Fitting a nanobody to an Hpt domain

How does a binder grip a surface that is part helix and part strand, part oily and part charged? That is the problem posed by this site on an Hpt domain-containing protein from Oligoflexales. Covering nonpolar side chains is generally favorable, but any polar group stripped of water along the way needs a new partner.

The target sequence: MLIEVDKELEDVFPVYIRNRQEDLMNLEISLERKDFDVLKQIGHKVAGNAAGYGLQDLGKFAKDLESSAADKKLDECQKLVVQMKDYIKGLELKFV

The starting nanobody (VHH): QVQLVESGGGLVQAGGSLRLSCAASGSIENVDQVGWYRQAPGKQRELVAAILYGGVKMYADSVKGRFTLSRDNAKNTVYLQMNSLKPEDTAVYYCNVRRGGSYWGQGTQVTVSS

Structure prediction before any mutation:
């Protein structure tokens, strides 16, 4: 998926992506451990920051993850983490 | 501290190809960014292409579809395959790594004649 991103974000985007990759690792661990508090916390954080980097769909998946984790819906959390992982894996960026 | 050595630049006719290499003194696998910038005379340095942590790729609009970035982690080397070169691609090309700080090579000249 090609995402057009504001050129002013060019310098900060690499660190932003690194932090999201680390979040995905922690989400996978939290799914295995059924740690709904960590799933909710990461979902909340990513939902709050993704749109500012032009990643609106990631923010939507993260918001749904926060809600599903609050309801302890493990299967939904697992589906959403896969969606977040696939979204980031498929990213290609062009700065405009 | 990472040392970067570019190679593969030179003179080529428009429509031609070049392959740039950047050898790093250490691992480039877990960096925030590794890739290429370029600077033409009288212009600001600009991003050409980069690989972000986890393999996400970035390209400048002007090179997308013509340039291909790849990485060999075992050799700590990043490559830029440049096809369909245009005179506008003439610049000094710099290898860049970001890991806590930003590290730059000395640059390699690419000149594309019409």
């Amino acid at each position: 998926m090609l995402i057009e991103v504001d050129k002013e974000l060019e310098d900060v985007f690499p660190v932003y992506i690194r932090n999201r990759q680390e979040d995905l690792m922690n989400l996978e661990i939290s799914l295995e451990r059924k740690d709904f508090d960590v799933l909710k916390q990461i979902g909340h954080k990513v939902a709050g920051n993704a749109a500012g980097y032009g990643l609106q769909d990631l923010g939507k998946f993260a918001k749904d993850l926060e809600s599903s984790a609050a309801d302890k819906k493990l299967d939904e959390c697992q589906k959403l983490v896969v969606q977040m992982k696939d979204y980031i894996k498929g990213l290609e960026l062009k700065f405009v | 501290q990472v040392q970067l050595v570019e190679s593969g630049g030179g003179l080529v006719q428009a429509g031609g190809s070049l392959r740039l290499s950047c050898a790093a003194s250490g691992s480039i696998e877990n960096v925030d960014q590794v890739g290429w910038y370029r600077q033409a005379p009288g212009k600001q340095r600009e991003l050409v292409a980069a690989i972000l942590y986890g393999g996400v790729k970035m390209y400048a609009d002007s090179v997308k579809g013509r340039f291909t970035l790849s990485r060999d982690n075992a050799k700590n080397t990043v490559y830029l395959q440049m096809n369909s070169l245009k005179p506008e691609d003439t610049a000094v090309y710099y290898c860049n790594v970001r890991r806590g700080g930003s590290y730059w090579g000395q640059g390699t000249q690419v000149t594309v004649s019409s």

Structures and binding outcomes alike come from computed models of the complex, not from measurement. Residues are numbered sequentially along each chain, with no antibody scheme. Each round modifies the current lead, the best design so far, and is compared with it.

Quick sanity check on p.Val56Met with p.Arg98Asn: gain, loss, or wash? Prediction: a large loss. In the starting binder, Val56 of CDR2 nestles against target Ile17, Leu91 and Leu93, while Arg98 of CDR3 hydrogen-bonds to the backbone of target Asp11 and rests on Pro14. The variant has no reliable docking arrangement. Methionine may be too long or asparagine too short, but this round cannot separate them.

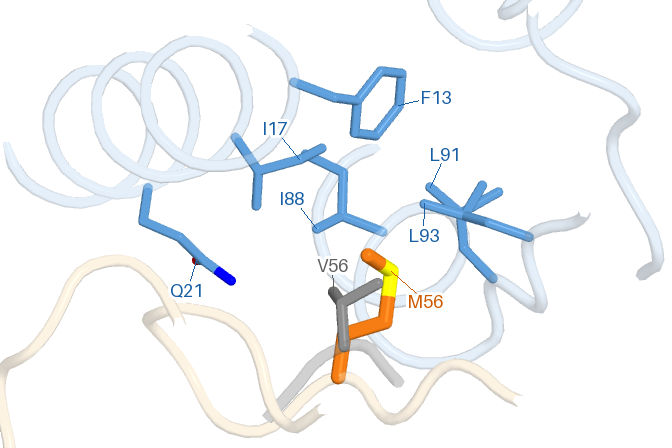
Binder p.Val56Met near target Ile17, Leu91 and Leu93, with the old side chain gray, the new one orange and target residues blue. Only one of the repeated predictions is pictured each time, with dashes for its possible hydrogen bonds; the text follows the consensus of the predictions, so the two can differ.

Is p.Met58Glu expected to enhance or reduce affinity? Prediction: reduce it greatly. Binder Met58, in CDR2, lies against the target's strand residues Leu93 and Phe95. With glutamate no convincing complex emerges, probably because a carboxylate gives up water and gets nothing back from these nonpolar neighbors.

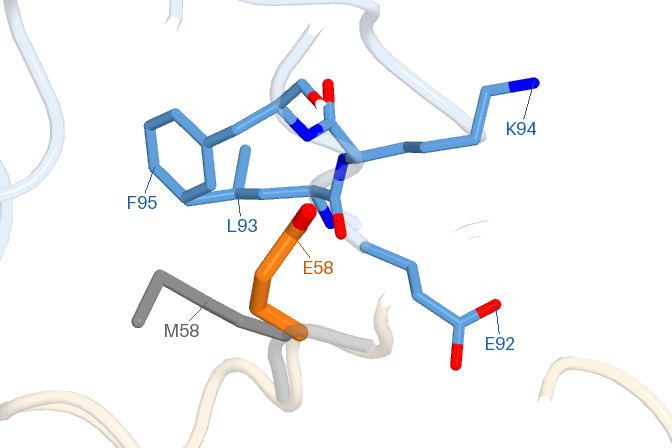
Binder p.Met58Glu, overlaid on the earlier pose, beside target Leu93 and Phe95.

What happens to binding if we go with p.Asp32Arg? Prediction: it gets much weaker. Binder Asp32, in CDR1, forms a salt bridge with target Arg18. Reversing the charge presumably turns attraction into repulsion, and the binder's placement becomes uncertain.

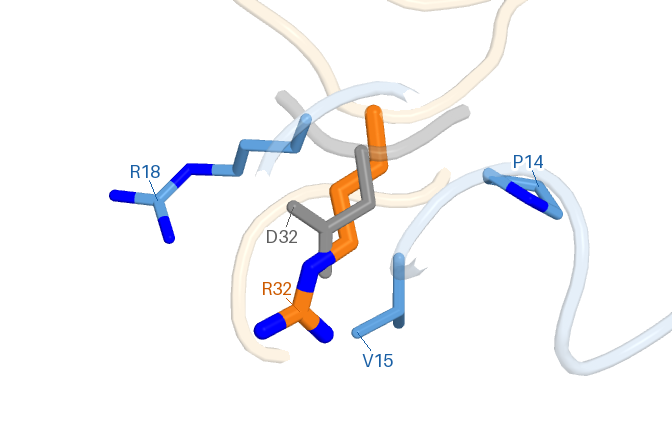
Binder p.Asp32Arg with target Pro14, Val15 and Arg18.

Tighter or looser binding after p.Arg98Tyr? Prediction: far looser. The model no longer settles on a trustworthy complex. Tyrosine can donate a hydrogen bond, but its rigid ring may be unable to reach the target's Asp11 backbone while also covering Pro14, as flexible arginine does.

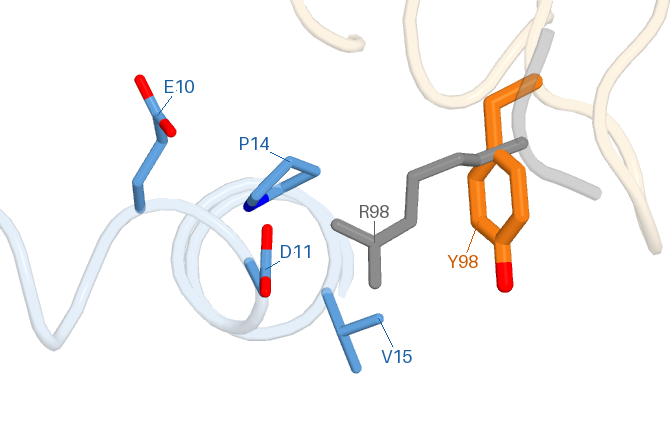
Binder p.Arg98Tyr with target Glu10, Asp11, Pro14 and Val15.

A quick check on p.Arg98Ile: gain, loss, or wash? Prediction: a large loss. Isoleucine offers hydrocarbon to target Pro14, but its side chain has neither a donor for the Asp11 backbone nor a positive charge for this acidic neighborhood. The docking is doubtful, suggesting that nonpolar contact alone is insufficient here.

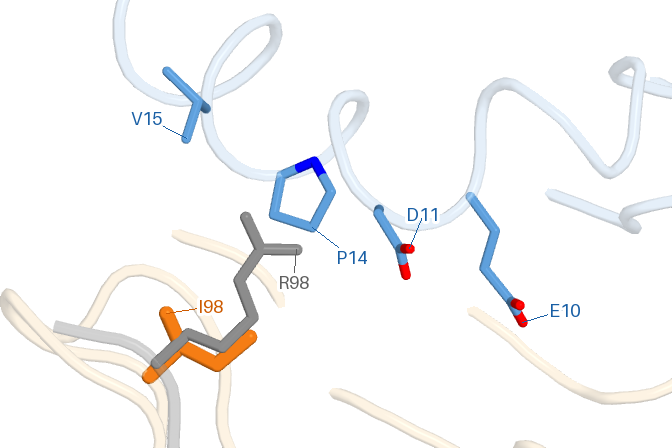
Binder p.Arg98Ile beside target Asp11 and Pro14.

Should we expect p.Leu52Arg to enhance or reduce affinity? Prediction: reduce it sharply. Binder Leu52, in CDR2, covers Pro14 and Ile17 on the target's helical surface. Arginine would bring a charge onto that oily patch, which may explain why no dependable pose is found.

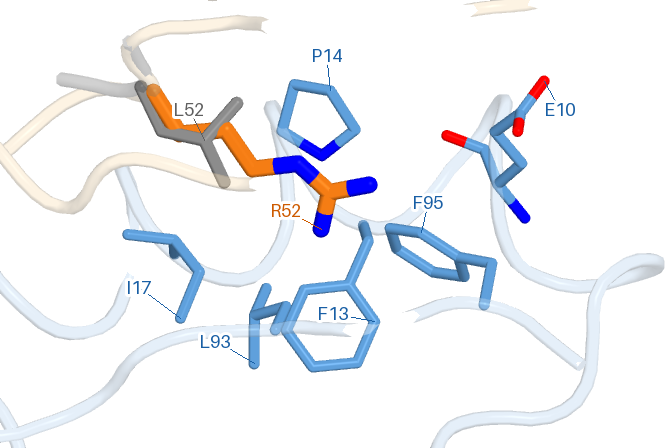
Binder p.Leu52Arg, superimposed on the earlier pose, near target Phe13, Pro14 and Ile17.

What happens to binding with p.Gly54His? Prediction: it weakens greatly. Binder Gly54, in CDR2, only grazes target Gln21, yet the histidine variant cannot be placed with confidence. The ring may fit poorly or disturb the loop; so faint a contact does not explain the result.

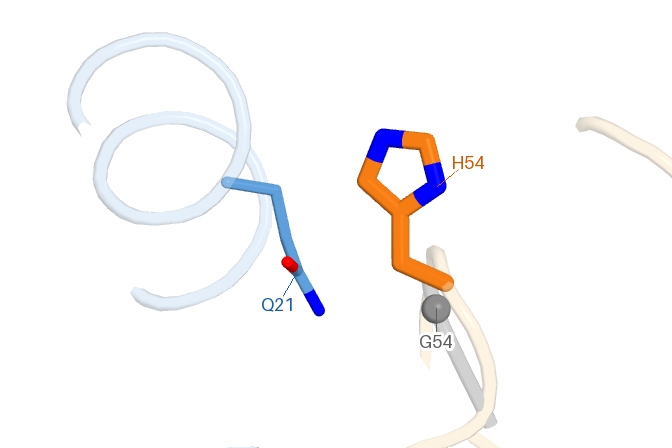
Binder p.Gly54His beside target Gln21.

Tighter or looser after p.Asn30Asp with p.Arg98Ile? Prediction: much looser. Binder Asn30, in CDR1, hydrogen-bonds through its backbone to target Arg18, and an acid nearby might seem attractive. But no credible complex forms. Isoleucine at binder position 98 is already damaging alone, so we learn only that aspartate fails to rescue it.

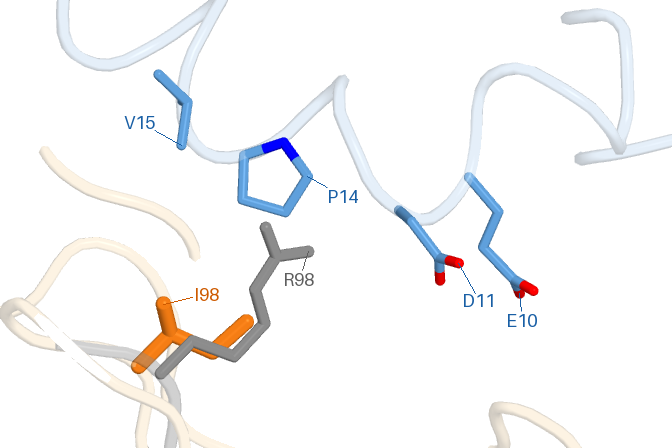
Binder p.Arg98Ile, one of the paired substitutions, near target Asp11 and Pro14.

Quick sanity check on p.Asn30Trp with p.Gly54Thr: gain, loss, or wash? Prediction: a heavy loss. One substitution puts a bulky ring near target Arg18, and the other puts a side chain that branches close to the backbone near target Gln21. Either could distort its loop, and without a reliable structure we cannot say which.

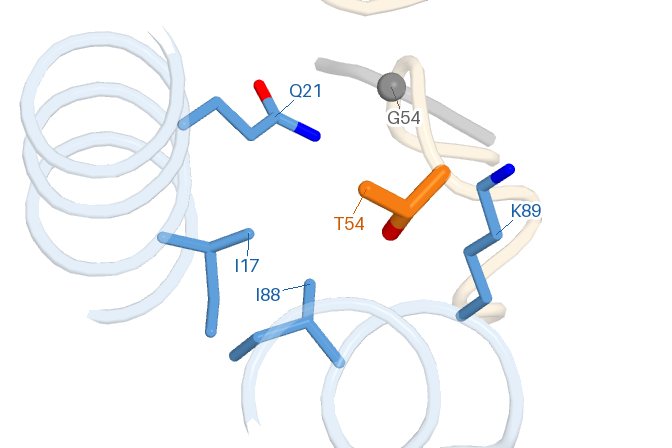
Binder p.Gly54Thr with target Ile17, Gln21, Ile88 and Lys89.

Is p.Asp32Thr with p.Gly54Ala expected to enhance or reduce affinity? Prediction: reduce it greatly. Neutral threonine cannot keep the salt bridge to target Arg18, and alanine restricts the loop beside target Gln21. The missing charge is a plausible reason for the uncertain docking, though the pairing leaves that open.

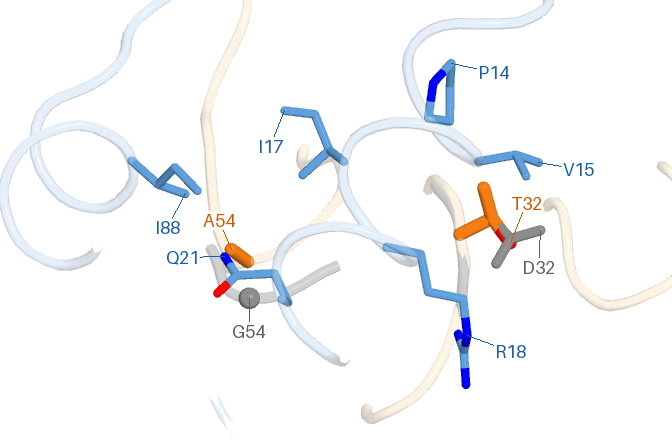
Binder p.Asp32Thr and p.Gly54Ala, overlaid on the earlier pose, near target Arg18 and Gln21.

What happens if we go with p.Asp32Trp? Prediction: binding gets much weaker. Tryptophan can stack against arginine in many proteins, but here no convincing arrangement appears. Target Arg18 seems better served by a small opposite charge than by a broad aromatic face.

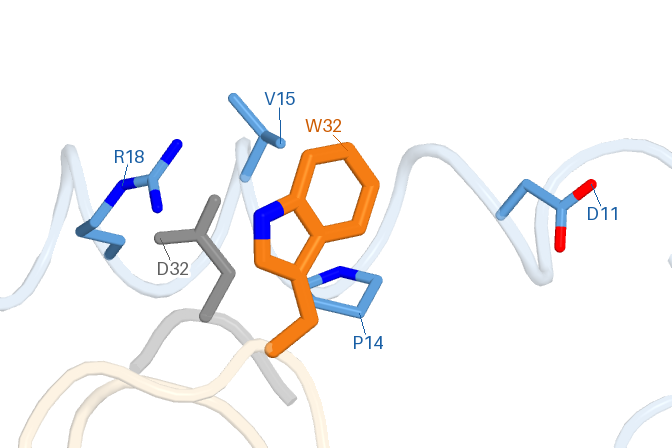
Binder p.Asp32Trp with target Asp11, Pro14, Val15 and Arg18.

Tighter or looser binding after p.Met58Phe? Prediction: looser, so the starting design remains the current lead. Phenylalanine still touches target Leu93 and Phe95, and binder Arg98 adds packing against target Asp11. However, binder Val56 loses target Leu91 and Leu93, and binder Lys57 loses its backbone hydrogen bond to that same Leu93. The stiff ring may wedge the neighboring backbones apart.

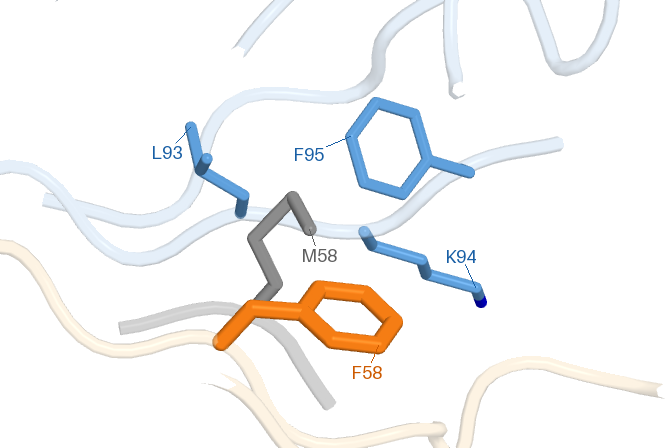
Binder p.Met58Phe with target Leu93, Lys94 and Phe95.

A quick check on p.Tyr53Leu: gain, loss, or wash? Prediction: a gain, and this becomes the current lead. In CDR2, leucine keeps tyrosine's packing against target Arg18 and Gln21, and its backbone now hydrogen-bonds to Gln21. Binder Asp32 also gains packing against target Arg18, and binder Val56 reaches target Ile88. The smaller side chain apparently lets the loop sit more snugly.

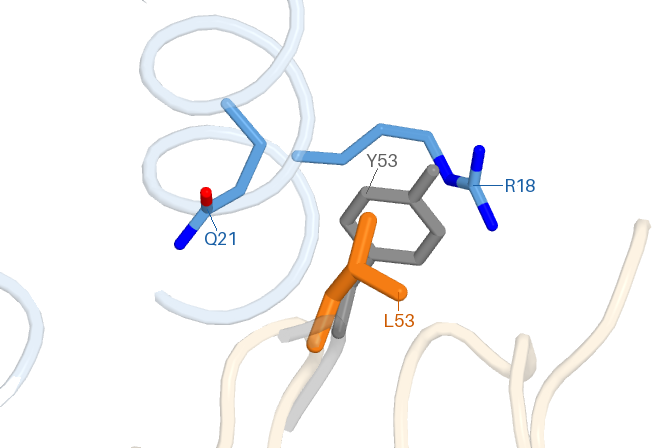
Binder p.Tyr53Leu beside target Arg18 and Gln21.

Should p.Asp32Gly with p.Leu53Phe enhance or reduce affinity? Prediction: reduce it severely. Glycine removes the side chain that pairs with target Arg18, while phenylalanine returns a ring to the spot beside target Arg18 and Gln21. Either could account for the poorly defined complex.

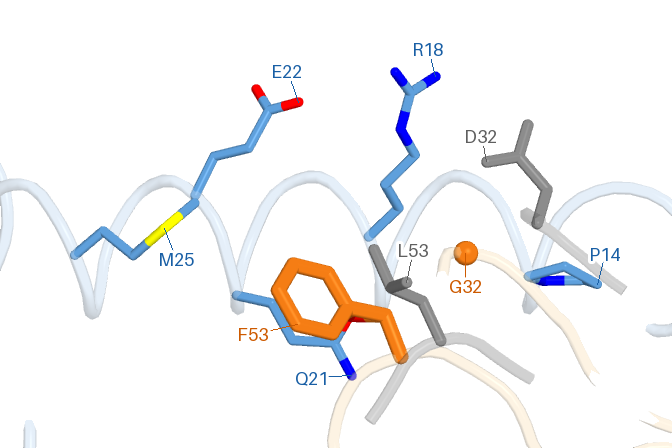
Binder p.Leu53Phe and p.Asp32Gly near target Pro14, Arg18 and Gln21.

What happens to binding with p.Leu53Phe and p.Gly54Ala? Prediction: it gets far weaker. Binder Asp32 is retained this time, yet the docking is again unreliable. Enlarging adjacent residues may crowd the loop against target Gln21, although neither substitution is tested alone.

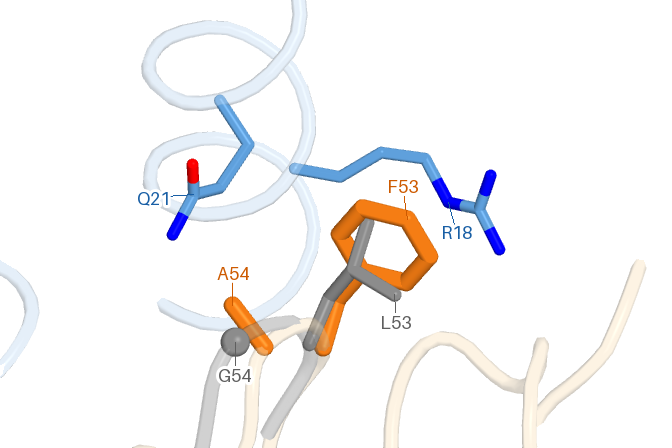
Binder p.Leu53Phe and p.Gly54Ala beside target Arg18 and Gln21.

Tighter or looser after p.Val31Pro with p.Gly54Leu? Prediction: tighter, and both join Leu53 in the current lead. Where glycine only brushed target Gln21, leucine lies against Gln21, Ile88 and Lys89. In CDR1, valine had no consistent contact, and proline just skims target Arg18. Binder Arg99 now leans on Arg18 too, bringing like charges close, and binder Leu53 gives up its backbone hydrogen bond to target Gln21. The added leucine packing plausibly outweighs these costs, but proline may also help by stiffening its loop, so the credit belongs to the pair.

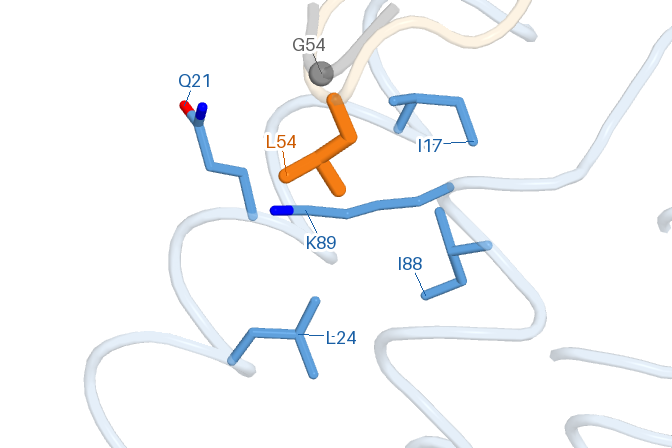
Binder p.Gly54Leu with target Gln21, Leu24, Ile88 and Lys89.

Quick sanity check on p.Asp32Ser with p.Leu54Tyr: gain, loss, or wash? Prediction: a large loss. Serine forfeits the salt bridge to target Arg18, and tyrosine may fit less well than leucine among target Gln21, Ile88 and Lys89. No trustworthy complex remains, and the two effects cannot be untangled.

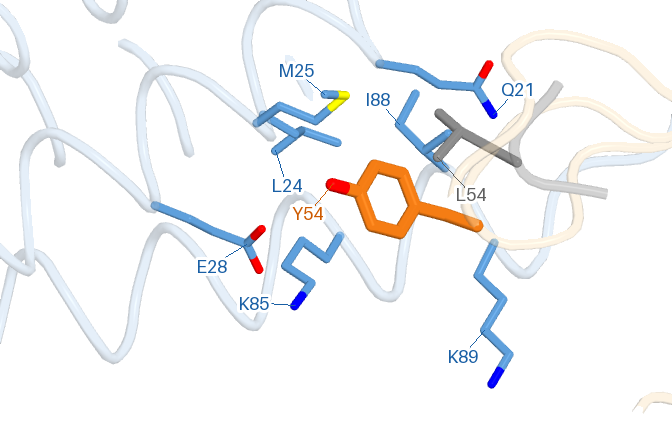
Binder p.Leu54Tyr near target Gln21, Leu24, Ile88 and Lys89.

Is p.Leu52Arg, now made in the current lead, expected to enhance or reduce affinity? Prediction: reduce it greatly. Leucine here covers target Phe13, Pro14 and Ile17. With arginine the binder docks differently: the new residue contacts the target's own Gly54, hydrogen-bonds to that glycine's backbone and to target Gln56, and forms a salt bridge with target Asp57. These attractive contacts apparently do not repay the loss of the original fit.

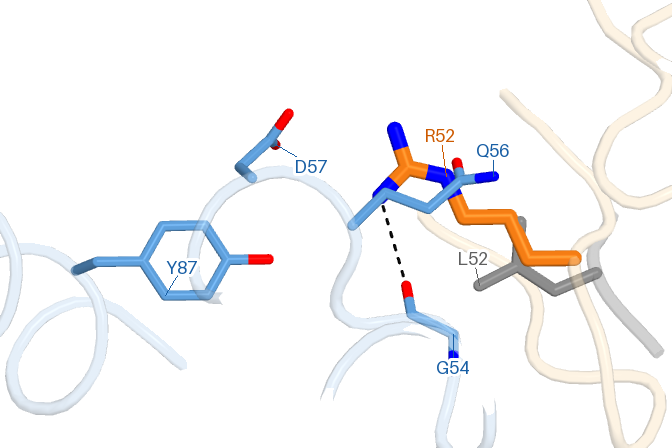
Binder p.Leu52Arg, with the old binder overlaid on the new pose, near target Gly54, Gln56, Asp57 and Tyr87.

The best design overall carries p.Val31Pro, p.Tyr53Leu and p.Gly54Leu. It is predicted to bind far better than the starting nanobody, with a confidently modelled interface.

Its sequence: QVQLVESGGGLVQAGGSLRLSCAASGSIENPDQVGWYRQAPGKQRELVAAILLLGVKMYADSVKGRFTLSRDNAKNTVYLQMNSLKPEDTAVYYCNVRRGGSYWGQGTQVTVSS

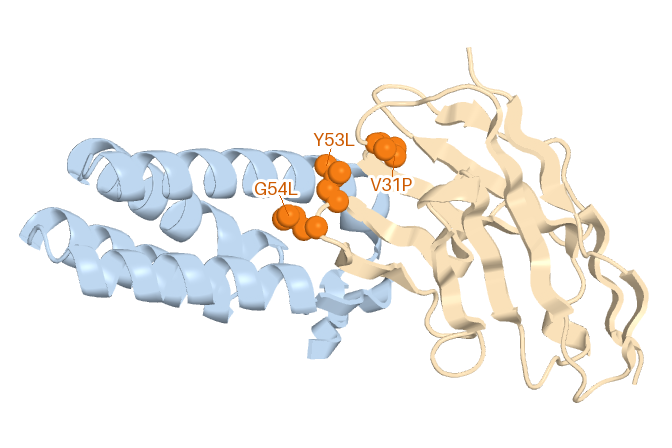
The whole final complex, with the target pale blue, the binder pale orange and the side chains of binder Pro31, Leu53 and Leu54 as orange spheres.

So what does this target want from a binder? The predictions favor a CDR2 rich in nonpolar, nonaromatic side chains. Binder Leu52 covers target Phe13, Pro14 and Ile17; Leu53 rests on target Arg18 and Gln21; and Leu54, introduced together with Pro31, reaches target Gln21, Ile88 and Lys89. Binder Val56 spans target Ile17, Ile88, Leu91 and Leu93, while flexible Met58 lies on target Leu93 and Phe95. This packing should leave room for the backbones to pair, binder Lys57 with target Leu91 and Leu93, and binder Tyr59 with target Leu93.

Around that core, the predictions favor specific polar partners: binder Asp32 for target Arg18, and binder Arg98 for the target's Asp11 backbone. Every variant replacing either fares far worse. The framework adds salt bridges from Asp61 to target Lys94 and from Lys64 to target Glu92, though no round tests them.

And what should we avoid? The models argue against charge at binder positions 52 and 58 and against a phenylalanine ring at 58, and they prefer leucine to tyrosine at 53. Position 54 can accept a side chain, but only the variant with leucine there, alongside Pro31, improves predicted binding, so bulk alone is a poor guide.